# Questions and answers on an antibody Fv against a bacterial transposase

## The starting design

What is the target, and how does the starting antibody sit on it? The target is a transposase from Alphaproteobacteria, possibly one domain of it; transposases are enzymes that move DNA segments.

Target sequence: MLRRLLAQRLAQIERQVARVEATMHALVASDAEPVARLDILVSIPGISIASATALLADMPELGAITGKEAAALAGLAPMSRQSGQWQGQERIQGGRRAVRQALFMPTLCAIQHKSAARAKFEDLVQAGKPRKVAVTAVMRKLIVLANALLRDRLKWAPEPA

The binder is an Fv, a heavy and a light variable domain.

Starting binder: VH: EVQLLESGGGLVQPGGSLRLSCAASGFTISGYAMSWVRQAPGKGLELVSDIKIKIANYATYYSDSVKDRFTISRDDSKNTLYLQMNSLRAEDTAVYYCTVPLYYDFDYWGQGTLVTVSS VL: DIQLTQSPSSLSASVGDRVTITCRASQSLIYAFLNDLHWYQQKPGKAPKLLIYRASTLLSGVPSRFSGSGSGTDFTLTISSLQPEDFATYYCQHRSDDGFTFGGGTKVEIK

Predicted complex (target, then binder):
């Protein structure tokens, strides 16, 4: 019991150190972009500075890859494992768990507000999808959106005034 | 001041080769995906090839019309994009533009370099 | 692959006319809640210039007589009162992280 709790704590600390180091490396390797990338991600409704920082730390290639690759790296690609070895896999082991953890609360926030994300969630539930499946689908759309905004270096903009 | 300047175009016979260069100034290309777009005389715009950045392993895309004949590359230390064109055909005759994807206030295009493939 | 069909391929108009150009996509261009359809203007001998991105947002410095509308598969570029400098060829473009495509172009000529 106690040894397992200590091992879990060490693993958590090691991940936190690796996350900080990856963020520092991305900041040093980037042009003058680290602040601009944070600003772009935070512009997405439901994404906080903490969530944006975690996304950039745990997926520094975000914005430079395809949306399909971003979803796969986050373990959110619904059809990426069609080698005939699907399902039984359970997803929790696919992709970068820290990225999914960073997206979870932003996804719930996006669904709670009147938004395209909420509309997408409601459409899926109305079509008969389980709520957990619908949340995962919106989460995938959010990482793909984040990737597209970083690719284009444009903030999420509400409709023009 | 951001500028993209293409060079290396000219007249070449079918089956020949050319290498295009795009020198960038006023910004660092290392953070941007870059593309070659061509326009045949009196015709529309066609994506030729695209190359991503280092963190994306310089992943490349080629249109079917140039696949296996053209090679896109970049040298970030020289701030330059390249297009190696082999086995050129008459239908490759076009103005070739170097371009950077959509950027904050405006997109960036070079002025183009003409490639003419004829006997 | 996504195909973009522009209509008309050319048109003649006079200064002051309202001009409407359409772009139709072979499938929806809504990508992660974005309408990834852009409009370019190209004058003879010059590189294309971006006018409108994400269907309806004018690029900084583009005259307000230009507007874009539409969503999904059907998009429209409108010039409310044509000016002499607007005689050019207009292209729609879809850009994604898997590549991009242009429409066939619409040439706007002086009548």
């Amino acid at each position: 019991m106690l040894r397992r709790l200590l091992a879990q704590r060490l693993a958590q600390i090691e991940r936190q150190v690796a996350r900080v180091e990856a963020t520092m490396h991305a900041l040093v390797a980037s042009d003058a972009e680290p602040v601009a990338r944070l600003d772009i991600l935070v512009s997405i409704p439901g994404i906080s500075i903490a969530s944006a920082t975690a996304l950039l730390a745990d997926m520094p290639e975000l914005g430079a890859i395809t949306g399909k690759e971003a979803a796969a790296l986050a373990g959110l690609a619904p059809m990426s494992r069609q080698s005939g070895q699907w399902q039984g896999q359970e997803r929790i082991q696919g992709g970068r768990r820290a990225v999914r953890q960073a997206l979870f609360m932003p996804t719930l926030c996006a669904i709670q507000h009147k938004s395209a994300a909420r509309a997408k969630f409601e459409d899926l539930v109305q079509a008969g999808k389980p709520r957990k499946v619908a949340v995962t689908a919106v989460m995938r759309k959010l990482i793909v959106l984040a990737n597209a905004l970083l690719r284009d270096r444009l903030k999420w903009a509400p409709e023009p005034a | 001041e951001v500028q993209l300047l293409e060079s290396g175009g000219g007249l070449v016979q079918p089956g020949g080769s050319l290498r295009l260069s795009c020198a960038a100034s006023g910004f660092t290309i290392s953070g941007y995906a870059m593309s070659w777009v061509r326009q045949a005389p009196g015709k529309g715009l066609e994506l030729v090839s695209d190359i991503k950045i280092k963190i994306a392993n310089y992943a490349t895309y080629y249109s079917d019309s140039v696949k296996d004949r053209f090679t896109i590359s970049r040298d970030d230390s020289k701030n330059t994009l390249y297009l190696q064109m082999n086995s050129l055909r008459a239908e490759d005759t076009a103005v070739y533009y170097c371009t950077v994807p959509l950027y904050y206030d405006f997109d960036y295009w070079g002025q183009g370099t003409l490639v003419t493939v004829s006997s | 692959d996504i195909q973009l069909t522009q209509s008309p391929s050319s048109l003649s108009a006079s200064v002051g006319d309202r001009v409407t150009i359409t772009c139709r996509a072979s499938q929806s261009l809504i990508y992660a809640f974005l309408n990834d359809l852009h409009w370019y203007q190209q004058k003879p001998g010059k590189a294309p210039k971006l006018l409108i991105y994400r269907a309806s947002t004018l690029l900084s410095g583009v005259p307000s007589r230009f507007s874009g509308s539409g969503s999904g598969t059907d998009f429209t570029l409108t010039i409310s009162s044509l000016q002499p400098e607007d005689f050019a060829t207009y292209y729609c473009q879809h850009r994604s992280d898997d590549g991009f495509t242009f429409g066939g172009g619409t040439k706007v000529e002086i009548k």

Residues are numbered sequentially along each chain, not by an antibody scheme. Every structure here is computed, and every outcome is a forecast of how binding shifts, not a laboratory measurement.

In the starting model, the light chain covers the helices. Light F33 sits among target A116, A117, K141 and W156, while light L34 touches L145 and W156. Light D36 and D97 form salt bridges with target R151, and light R54 forms one with D152. Light Y31 reaches the backbone of G67. The heavy chain covers neighboring loops: I53 and A56 rest on A64, I55 on P60 and E61, and the backbone of G31 bonds to R153.

Each step below tries two substitutions on the template, the best design so far.

## Step 1: light L34->H and light D97->L

Problem: L34 lies in CDR-L1 and D97 in CDR-L3. What happens if the first becomes a polar ring and the second a greasy chain?

Solution: The pair is predicted to be strongly harmful, and the template is unchanged. L34 had packed against target L145 and W156; D97 had touched T66, bonded to the backbone of G67 and paired with R151. The model places neither new side chain with confidence. Leucine cannot offer R151 a negative charge, which probably hurts, but the two effects cannot be separated.

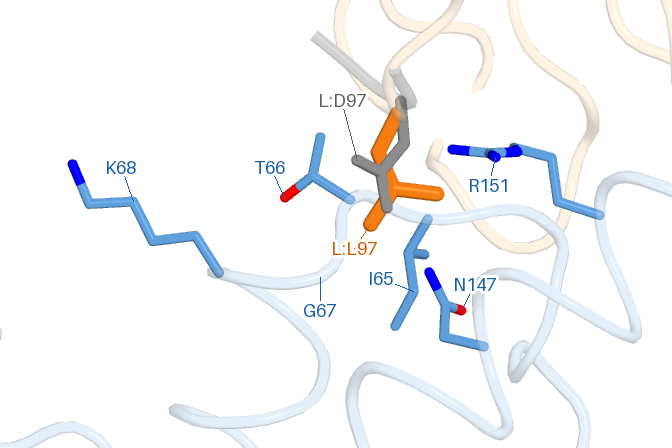
Light D97->L, laid onto the earlier design's pose, near target T66, G67 and R151; the old side chain is gray, the new one orange and the target's residues blue. Only one of the repeated predictions is pictured each time, with dashes for its possible hydrogen bonds; the text counts only contacts that most of the models share.

## Step 2: heavy I55->R and light Y31->W

Problem: I55 is in CDR-H2 and Y31 in CDR-L1. Can a long positive chain replace the first while a larger aromatic replaces the second?

Solution: This version ranks far lower in the prediction, so the template stands. I55 had rested on target P60 and E61. R55 still touches E61 and bonds to the backbone of P60, but it also crowds R37, another positive charge, and that repulsion may contribute. W31 keeps V144 and A148 and adds R151, yet loses the bond to G67. Light F33 also lets go of W156.

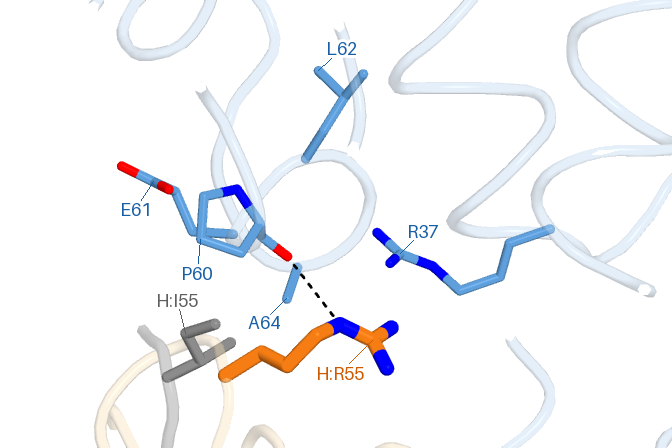
Heavy I55->R near target R37, P60 and E61.

## Step 3: light R54->M and light S96->V

Problem: R54 belongs to CDR-L2 and S96 to CDR-L3. Does the interface need the charge at 54, or the small polar group at 96?

Solution: The two together are predicted to be harmless, ranking about level, and the template is kept. R54 had a salt bridge with target D152 and contact with L154; M54 retains only L154. Position 96 merely grazes R151 before and after. Perhaps the bridge to D152 adds little overall, though a small effect from one substitution could hide the other's.

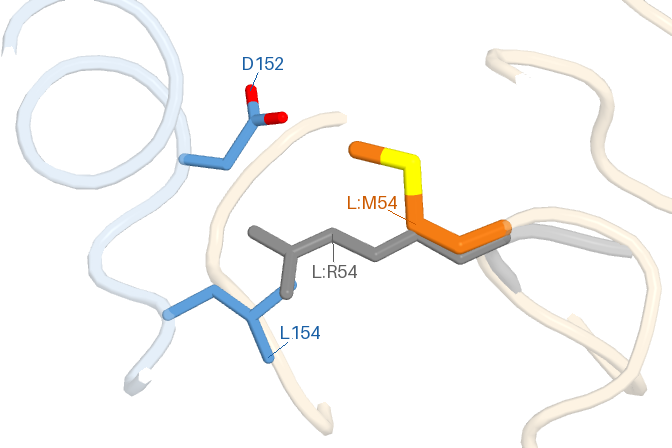
Light R54->M near target D152 and L154, with the old binder laid onto the new pose.

## Step 4: heavy K52->G and light A32->R

Problem: K52 is in CDR-H2, and A32 is a tiny residue in CDR-L1. What if the lysine is trimmed to nothing and the alanine grows into an arginine?

Solution: The design falls far behind in the prediction, leaving the template as it was. K52 had only brushed target A64, whereas A32 had packed against V144 and L145. Neither replacement receives a trustworthy position. A bulky charged chain is likely a poor match for those two greasy residues, although the step does not isolate it.

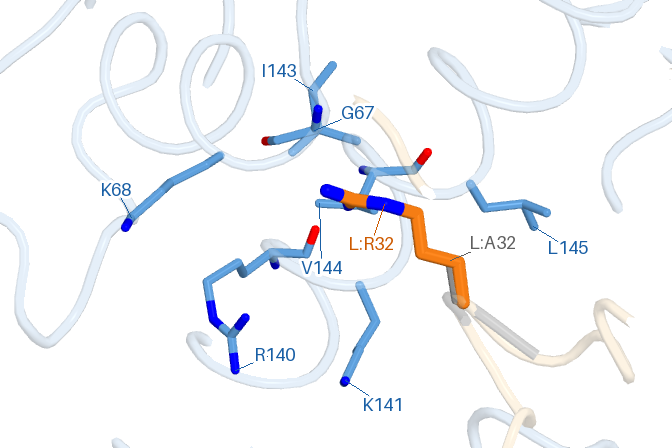
Light A32->R, laid onto the earlier design's pose, near target K141, V144 and L145.

## Step 5: light A32->W and light D97->N

Problem: Here A32 becomes large but uncharged, and D97 keeps nearly its shape while losing its charge. Is either change tolerated?

Solution: Together they are predicted to be severely harmful, and the template does not move. A32 had touched target V144 and L145, and D97 had served G67, T66 and R151. The model is unsure where both new side chains go. Asparagine is polar but neutral, so a lost attraction to R151 is a reasonable suspect; the bulk of W32 is another.

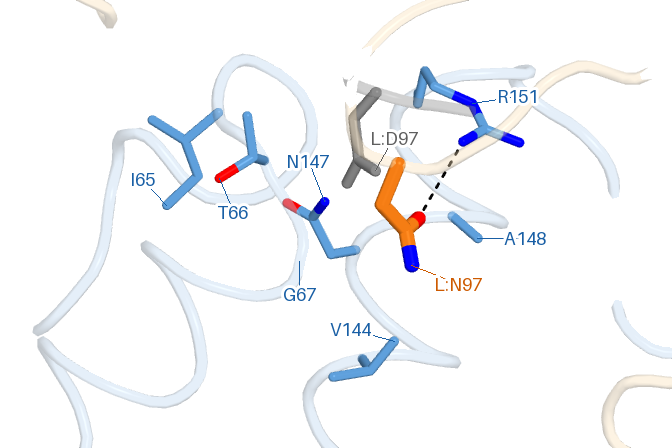
Light D97->N near target T66, G67 and R151.

## Step 6: heavy G31->S and light D97->L

Problem: G31 sits in CDR-H1. Does a small hydroxyl there sit well alongside leucine at light 97?

Solution: No; the combination ranks far lower in the prediction, and the template remains. G31 had supplied a backbone bond to target R153, and D97 its contacts with T66, G67 and R151. Neither replacement is placed reliably. Losing the negative charge opposite R151 may again matter, but S31 was not tested alone.

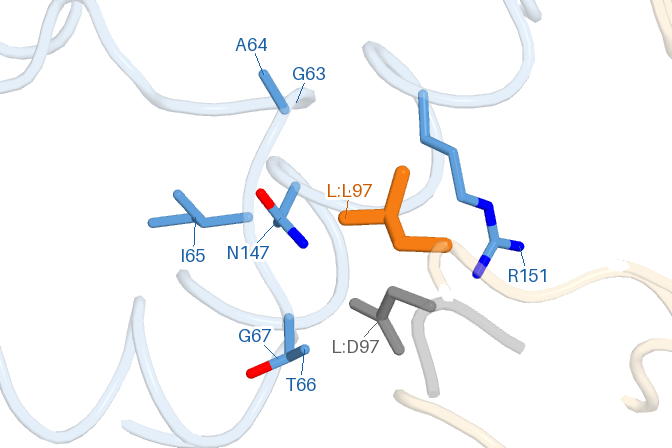
Light D97->L near target T66, G67 and R151.

## Step 7: light Y31->R and light F33->L

Problem: Both residues are in CDR-L1. Can position 31 carry a positive charge while position 33 gives up its aromatic ring?

Solution: The result is predicted to be very harmful, so nothing carries forward. Y31 had bonded to the backbone of target G67 and packed on V144 and A148; R31 keeps no lasting contact. L33 still meets A116, A117 and K141 but loses W156, which light L34 loses too. The smaller side chain probably fills this pocket less well, though R31 shares the blame.

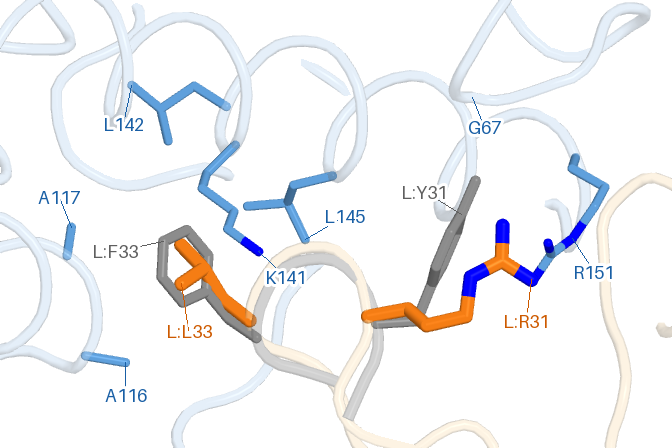
Light F33->L and Y31->R near target G67, A116, A117, K141 and R151.

## Step 8: heavy K52->N and heavy Y104->R

Problem: K52 is in CDR-H2 and Y104 in CDR-H3. Do these substitutions at the heavy-chain side matter?

Solution: Hardly: they are predicted to be harmless, and the template is retained. K52 had grazed target A64, while N52 bonds to its backbone. Y104 had lightly touched D152, R153 and L154; R104 has equally light contact with A36 and R153. Side chains with so little contact to lose may simply be easy to exchange.

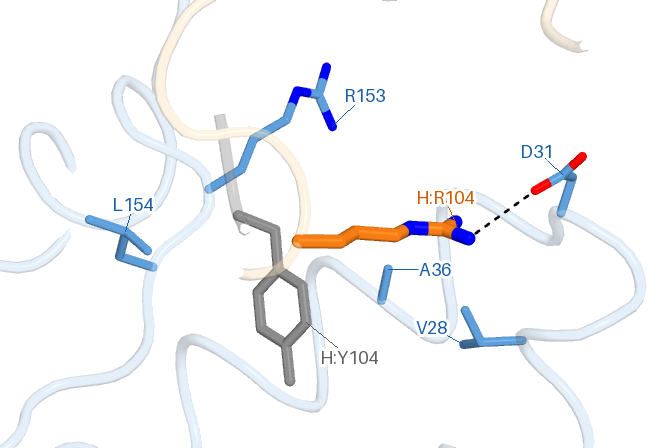
Heavy Y104->R near target A36, R153 and L154.

## Step 9: heavy L102->M and light S96->D

Problem: L102 is in CDR-H3 and S96 in CDR-L3. What follows from a more flexible greasy chain at one and an acid at the other?

Solution: The outcome is neutral: the pair ranks about even in the prediction, and the template stays. L102 had made slight contact with target R151 and D152, and M102 has nothing steady. D96, like S96, only skims R151, so its negative charge gains no clear partner there.

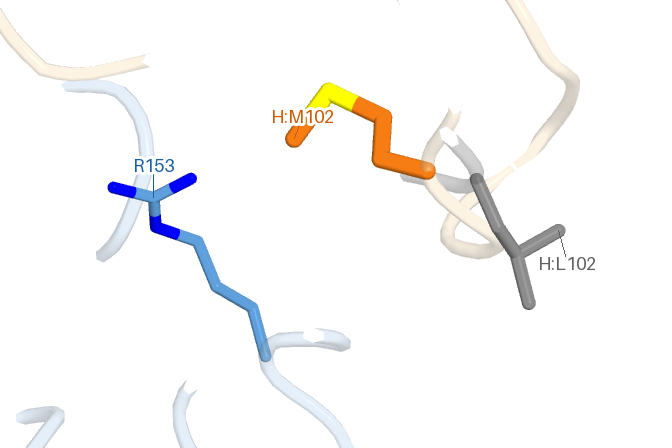
Heavy L102->M near target R153, with the old binder laid onto the new pose.

## Step 10: heavy I55->G and light Y31->E

Problem: Now I55 loses its side chain entirely, while Y31 becomes acidic. How does the template respond?

Solution: This one comes out behind in the prediction, and is not adopted. Without its side chain, position 55 no longer holds target P60 and E61, a plausible reason for the drop. E31 gives up the bond to G67 and only lightly meets V144 and R151. Elsewhere, heavy Y104 gains a backbone bond to R153, while light R54 leaves L154 and nears the like-charged R151, from which light R95 moves away.

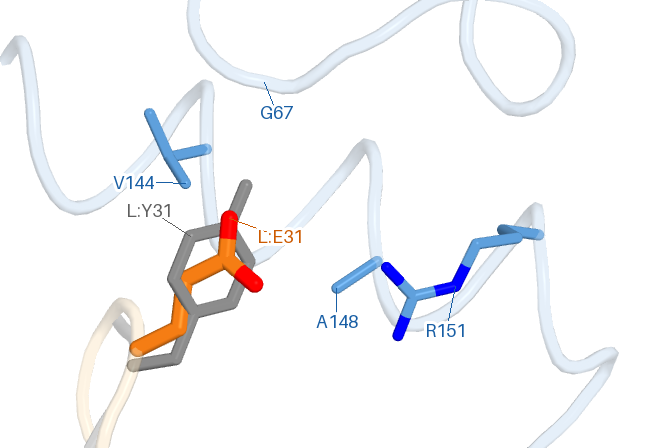
Light Y31->E near target G67, V144, A148 and R151.

## Step 11: heavy Y103->A and light D97->W

Problem: Y103 is in CDR-H3. Can it shrink to alanine while light 97 takes on a large aromatic?

Solution: The prediction is strongly harmful, and the template holds. Y103 had barely reached target D152 and R153, whereas D97 had held T66, G67 and R151. No dependable placement emerges for either newcomer. Tryptophan lacks the charge that R151 attracts, which may explain much of the loss, but A103 cannot be cleared.

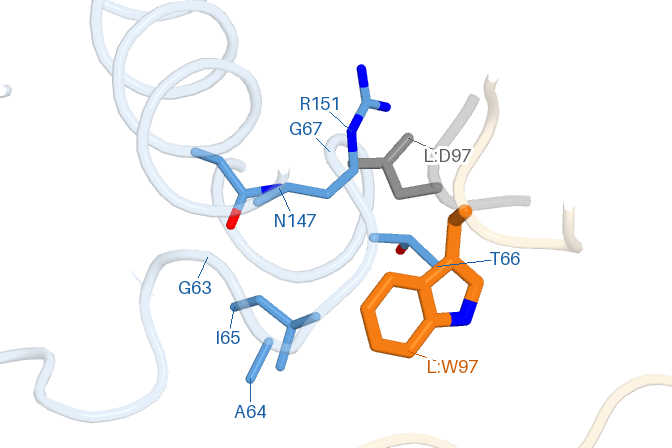
Light D97->W near target T66, G67 and R151.

## Step 12: heavy Y104->Q and light Y31->E

Problem: Acid at light 31 returns, this time with heavy I55 intact and a glutamine at heavy 104. Does the partner make a difference?

Solution: This pair is predicted to be helpful and becomes the new template. Q104 packs on target L154, where Y104 had only light contact. E31 keeps V144 but loses A148 and the bond to G67. Its negative charge may suit the nearby R151, but the contacts do not fully explain the gain, nor show which substitution earns it.

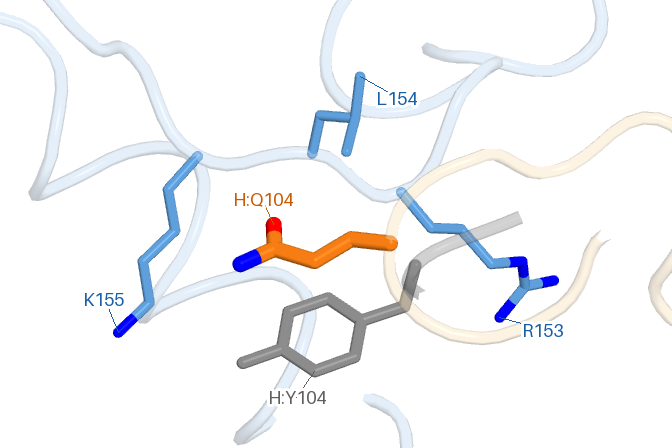
Heavy Y104->Q near target R153, L154 and K155.

## Step 13: heavy I53->G and heavy D105->I

Problem: On this new template, CDR-H2 loses a greasy side chain at 53 and CDR-H3 gains one at 105. Is that a fair exchange?

Solution: Far from it: the design ranks much lower in the prediction, and the template is kept. G53 no longer holds target A64. I105 gains D152 and L154, but heavy L102 loses R153 and heavy Y103 loses D152 and L154. The new greasy contact apparently does not repay the others, though the two substitutions remain entangled.

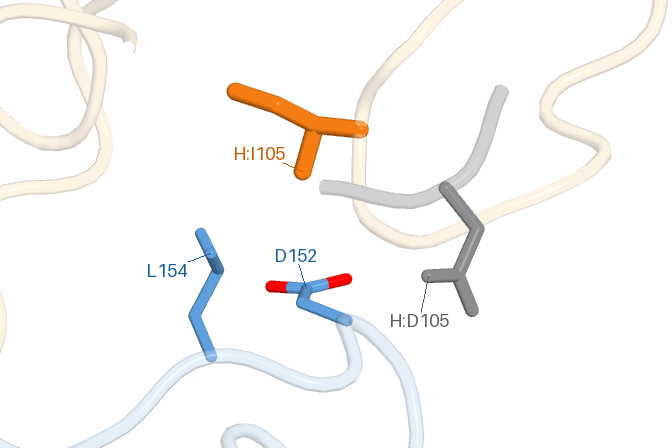
Heavy D105->I near target D152 and L154, with the old binder laid onto the new pose.

## Step 14: light F33->Y and light S56->D

Problem: F33 gains just a hydroxyl, and S56 in CDR-L2 becomes an acid. Are such modest changes accepted?

Solution: They are predicted to be harmful, and the template is unaltered. Y33 still packs on target A116, K141 and W156 but loses A117. D56 drops a faint touch on P160. The added polar group may sit poorly in a largely greasy pocket, but D56 could also contribute.

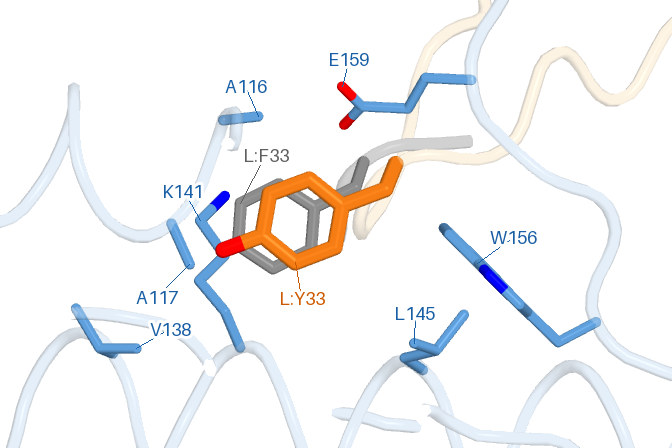
Light F33->Y near target A116, A117, K141 and W156.

## Step 15: light R54->Y and light S96->G

Problem: Position 54 has been tried as methionine. What if it is aromatic instead, with glycine at 96?

Solution: The substitutions come out ahead in the prediction, and both enter the template. R54 had paired with target D152 and touched L154. Y54 bonds to D152 and packs on L149, D152 and L154, a broader contact that a ring able to hydrogen-bond could well favor. G96 still only skims R151, and heavy Q104 loses L154. Credit belongs to the pair.

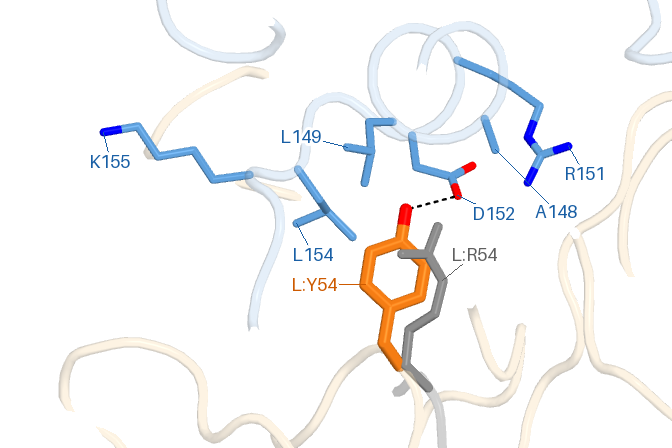
Light R54->Y near target L149, D152 and L154.

## Step 16: heavy G31->W and light E31->A

Problem: Two positions share the number 31, one per chain. Can the heavy glycine become tryptophan while the light glutamate becomes alanine?

Solution: The prediction says this is harmful, so the template keeps both residues. W31 packs on target E33 and P34 but loses the backbone bond to R153. In the current template, light E31 packs on V144 and forms a salt bridge with R151; A31 has no lasting contact. Losing that charge pairing is a likely cost, though W31 may add its own.

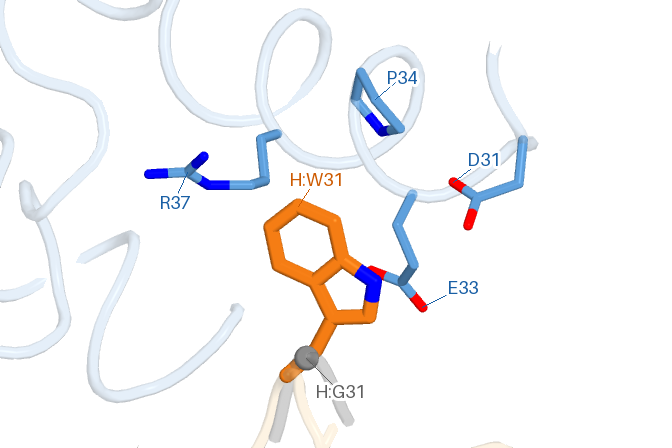
Heavy G31->W near target D31, E33 and P34.

## Step 17: heavy Y103->G and light R95->K

Problem: Y103 loses its whole side chain, and R95 in CDR-L3 swaps one positive charge for another. What becomes of CDR-H3?

Solution: The pair is predicted to be helpful and is carried forward. Y103 had packed on target A36, D39, I40 and K155 and bonded to D39. G103 instead makes a backbone bond to D152, and the backbones of heavy V100, P101 and L102 now bond to R153, while G31 loses its bond there. K95 pairs with D152, despite sitting near the like-charged R151. A smaller residue may let the loop come closer, but the pair cannot be split.

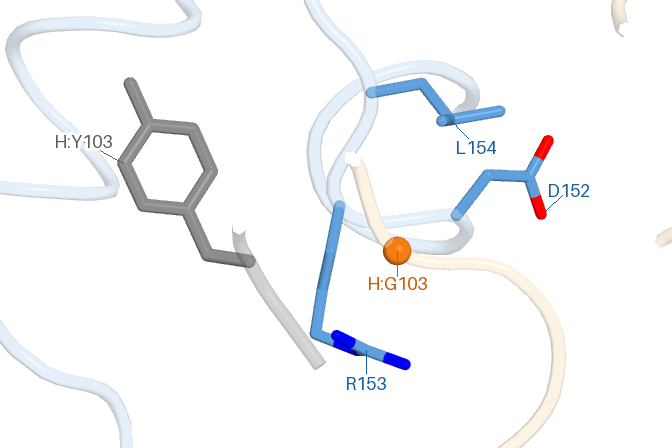
Heavy Y103->G near target D152, R153 and L154, with the old binder laid onto the new pose.

## The best design

Which design leads? It is the one from step 17, carrying heavy Y103->G and Y104->Q with light Y31->E, R54->Y, R95->K and S96->G. It is predicted to rank far higher than the start, with a confidently modelled interface. Whether it binds in reality is unknown.

Final binder: VH: EVQLLESGGGLVQPGGSLRLSCAASGFTISGYAMSWVRQAPGKGLELVSDIKIKIANYATYYSDSVKDRFTISRDDSKNTLYLQMNSLRAEDTAVYYCTVPLGQDFDYWGQGTLVTVSS VL: DIQLTQSPSSLSASVGDRVTITCRASQSLIEAFLNDLHWYQQKPGKAPKLLIYYASTLLSGVPSRFSGSGSGTDFTLTISSLQPEDFATYYCQHKGDDGFTFGGGTKVEIK

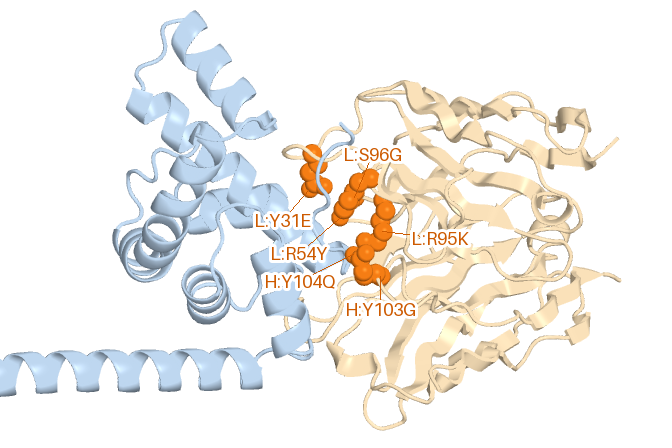
The whole final complex, target pale blue and binder pale orange, with side chains that differ from the start as orange spheres.

## What this target wants from a binder

Which positions carry the interface? The predictions favor an acid at light 97, facing target R151 and G67: leucine, asparagine and tryptophan all ranked far lower, though always with a partner substitution. At light 31, glutamate appears in both a losing and a winning pair, so its benefit depends on company; arginine, tryptophan and alanine appear only in losing ones.

What belongs in the greasy pocket? Phenylalanine at light 33 is favored beside A116, A117, K141 and W156, since leucine and tyrosine both came with losses. Light 32 seems to want something small, as arginine and tryptophan did poorly there. Heavy I55 suits P60 and E61 better than arginine or glycine, again judging from pairs.

Where is there freedom? Methionine at light 54 looked harmless, and tyrosine, touching L149, D152 and L154, arrived with a gain. Light 96 accepted valine and aspartate without visible cost, and glycine came with that same gain. Heavy 52 tolerated asparagine, and heavy 104 arginine. Heavy 103 may favor glycine, whose backbone meets D152, but alanine appeared only beside a damaging change at light 97.

What should be avoided? The predictions advise against removing the negative charges facing R151, placing positive charge near R37 or R151 without an acidic partner, and forcing bulk or polarity into the greasy pocket. Because every step joined two substitutions, these are leanings to test singly, not settled rules.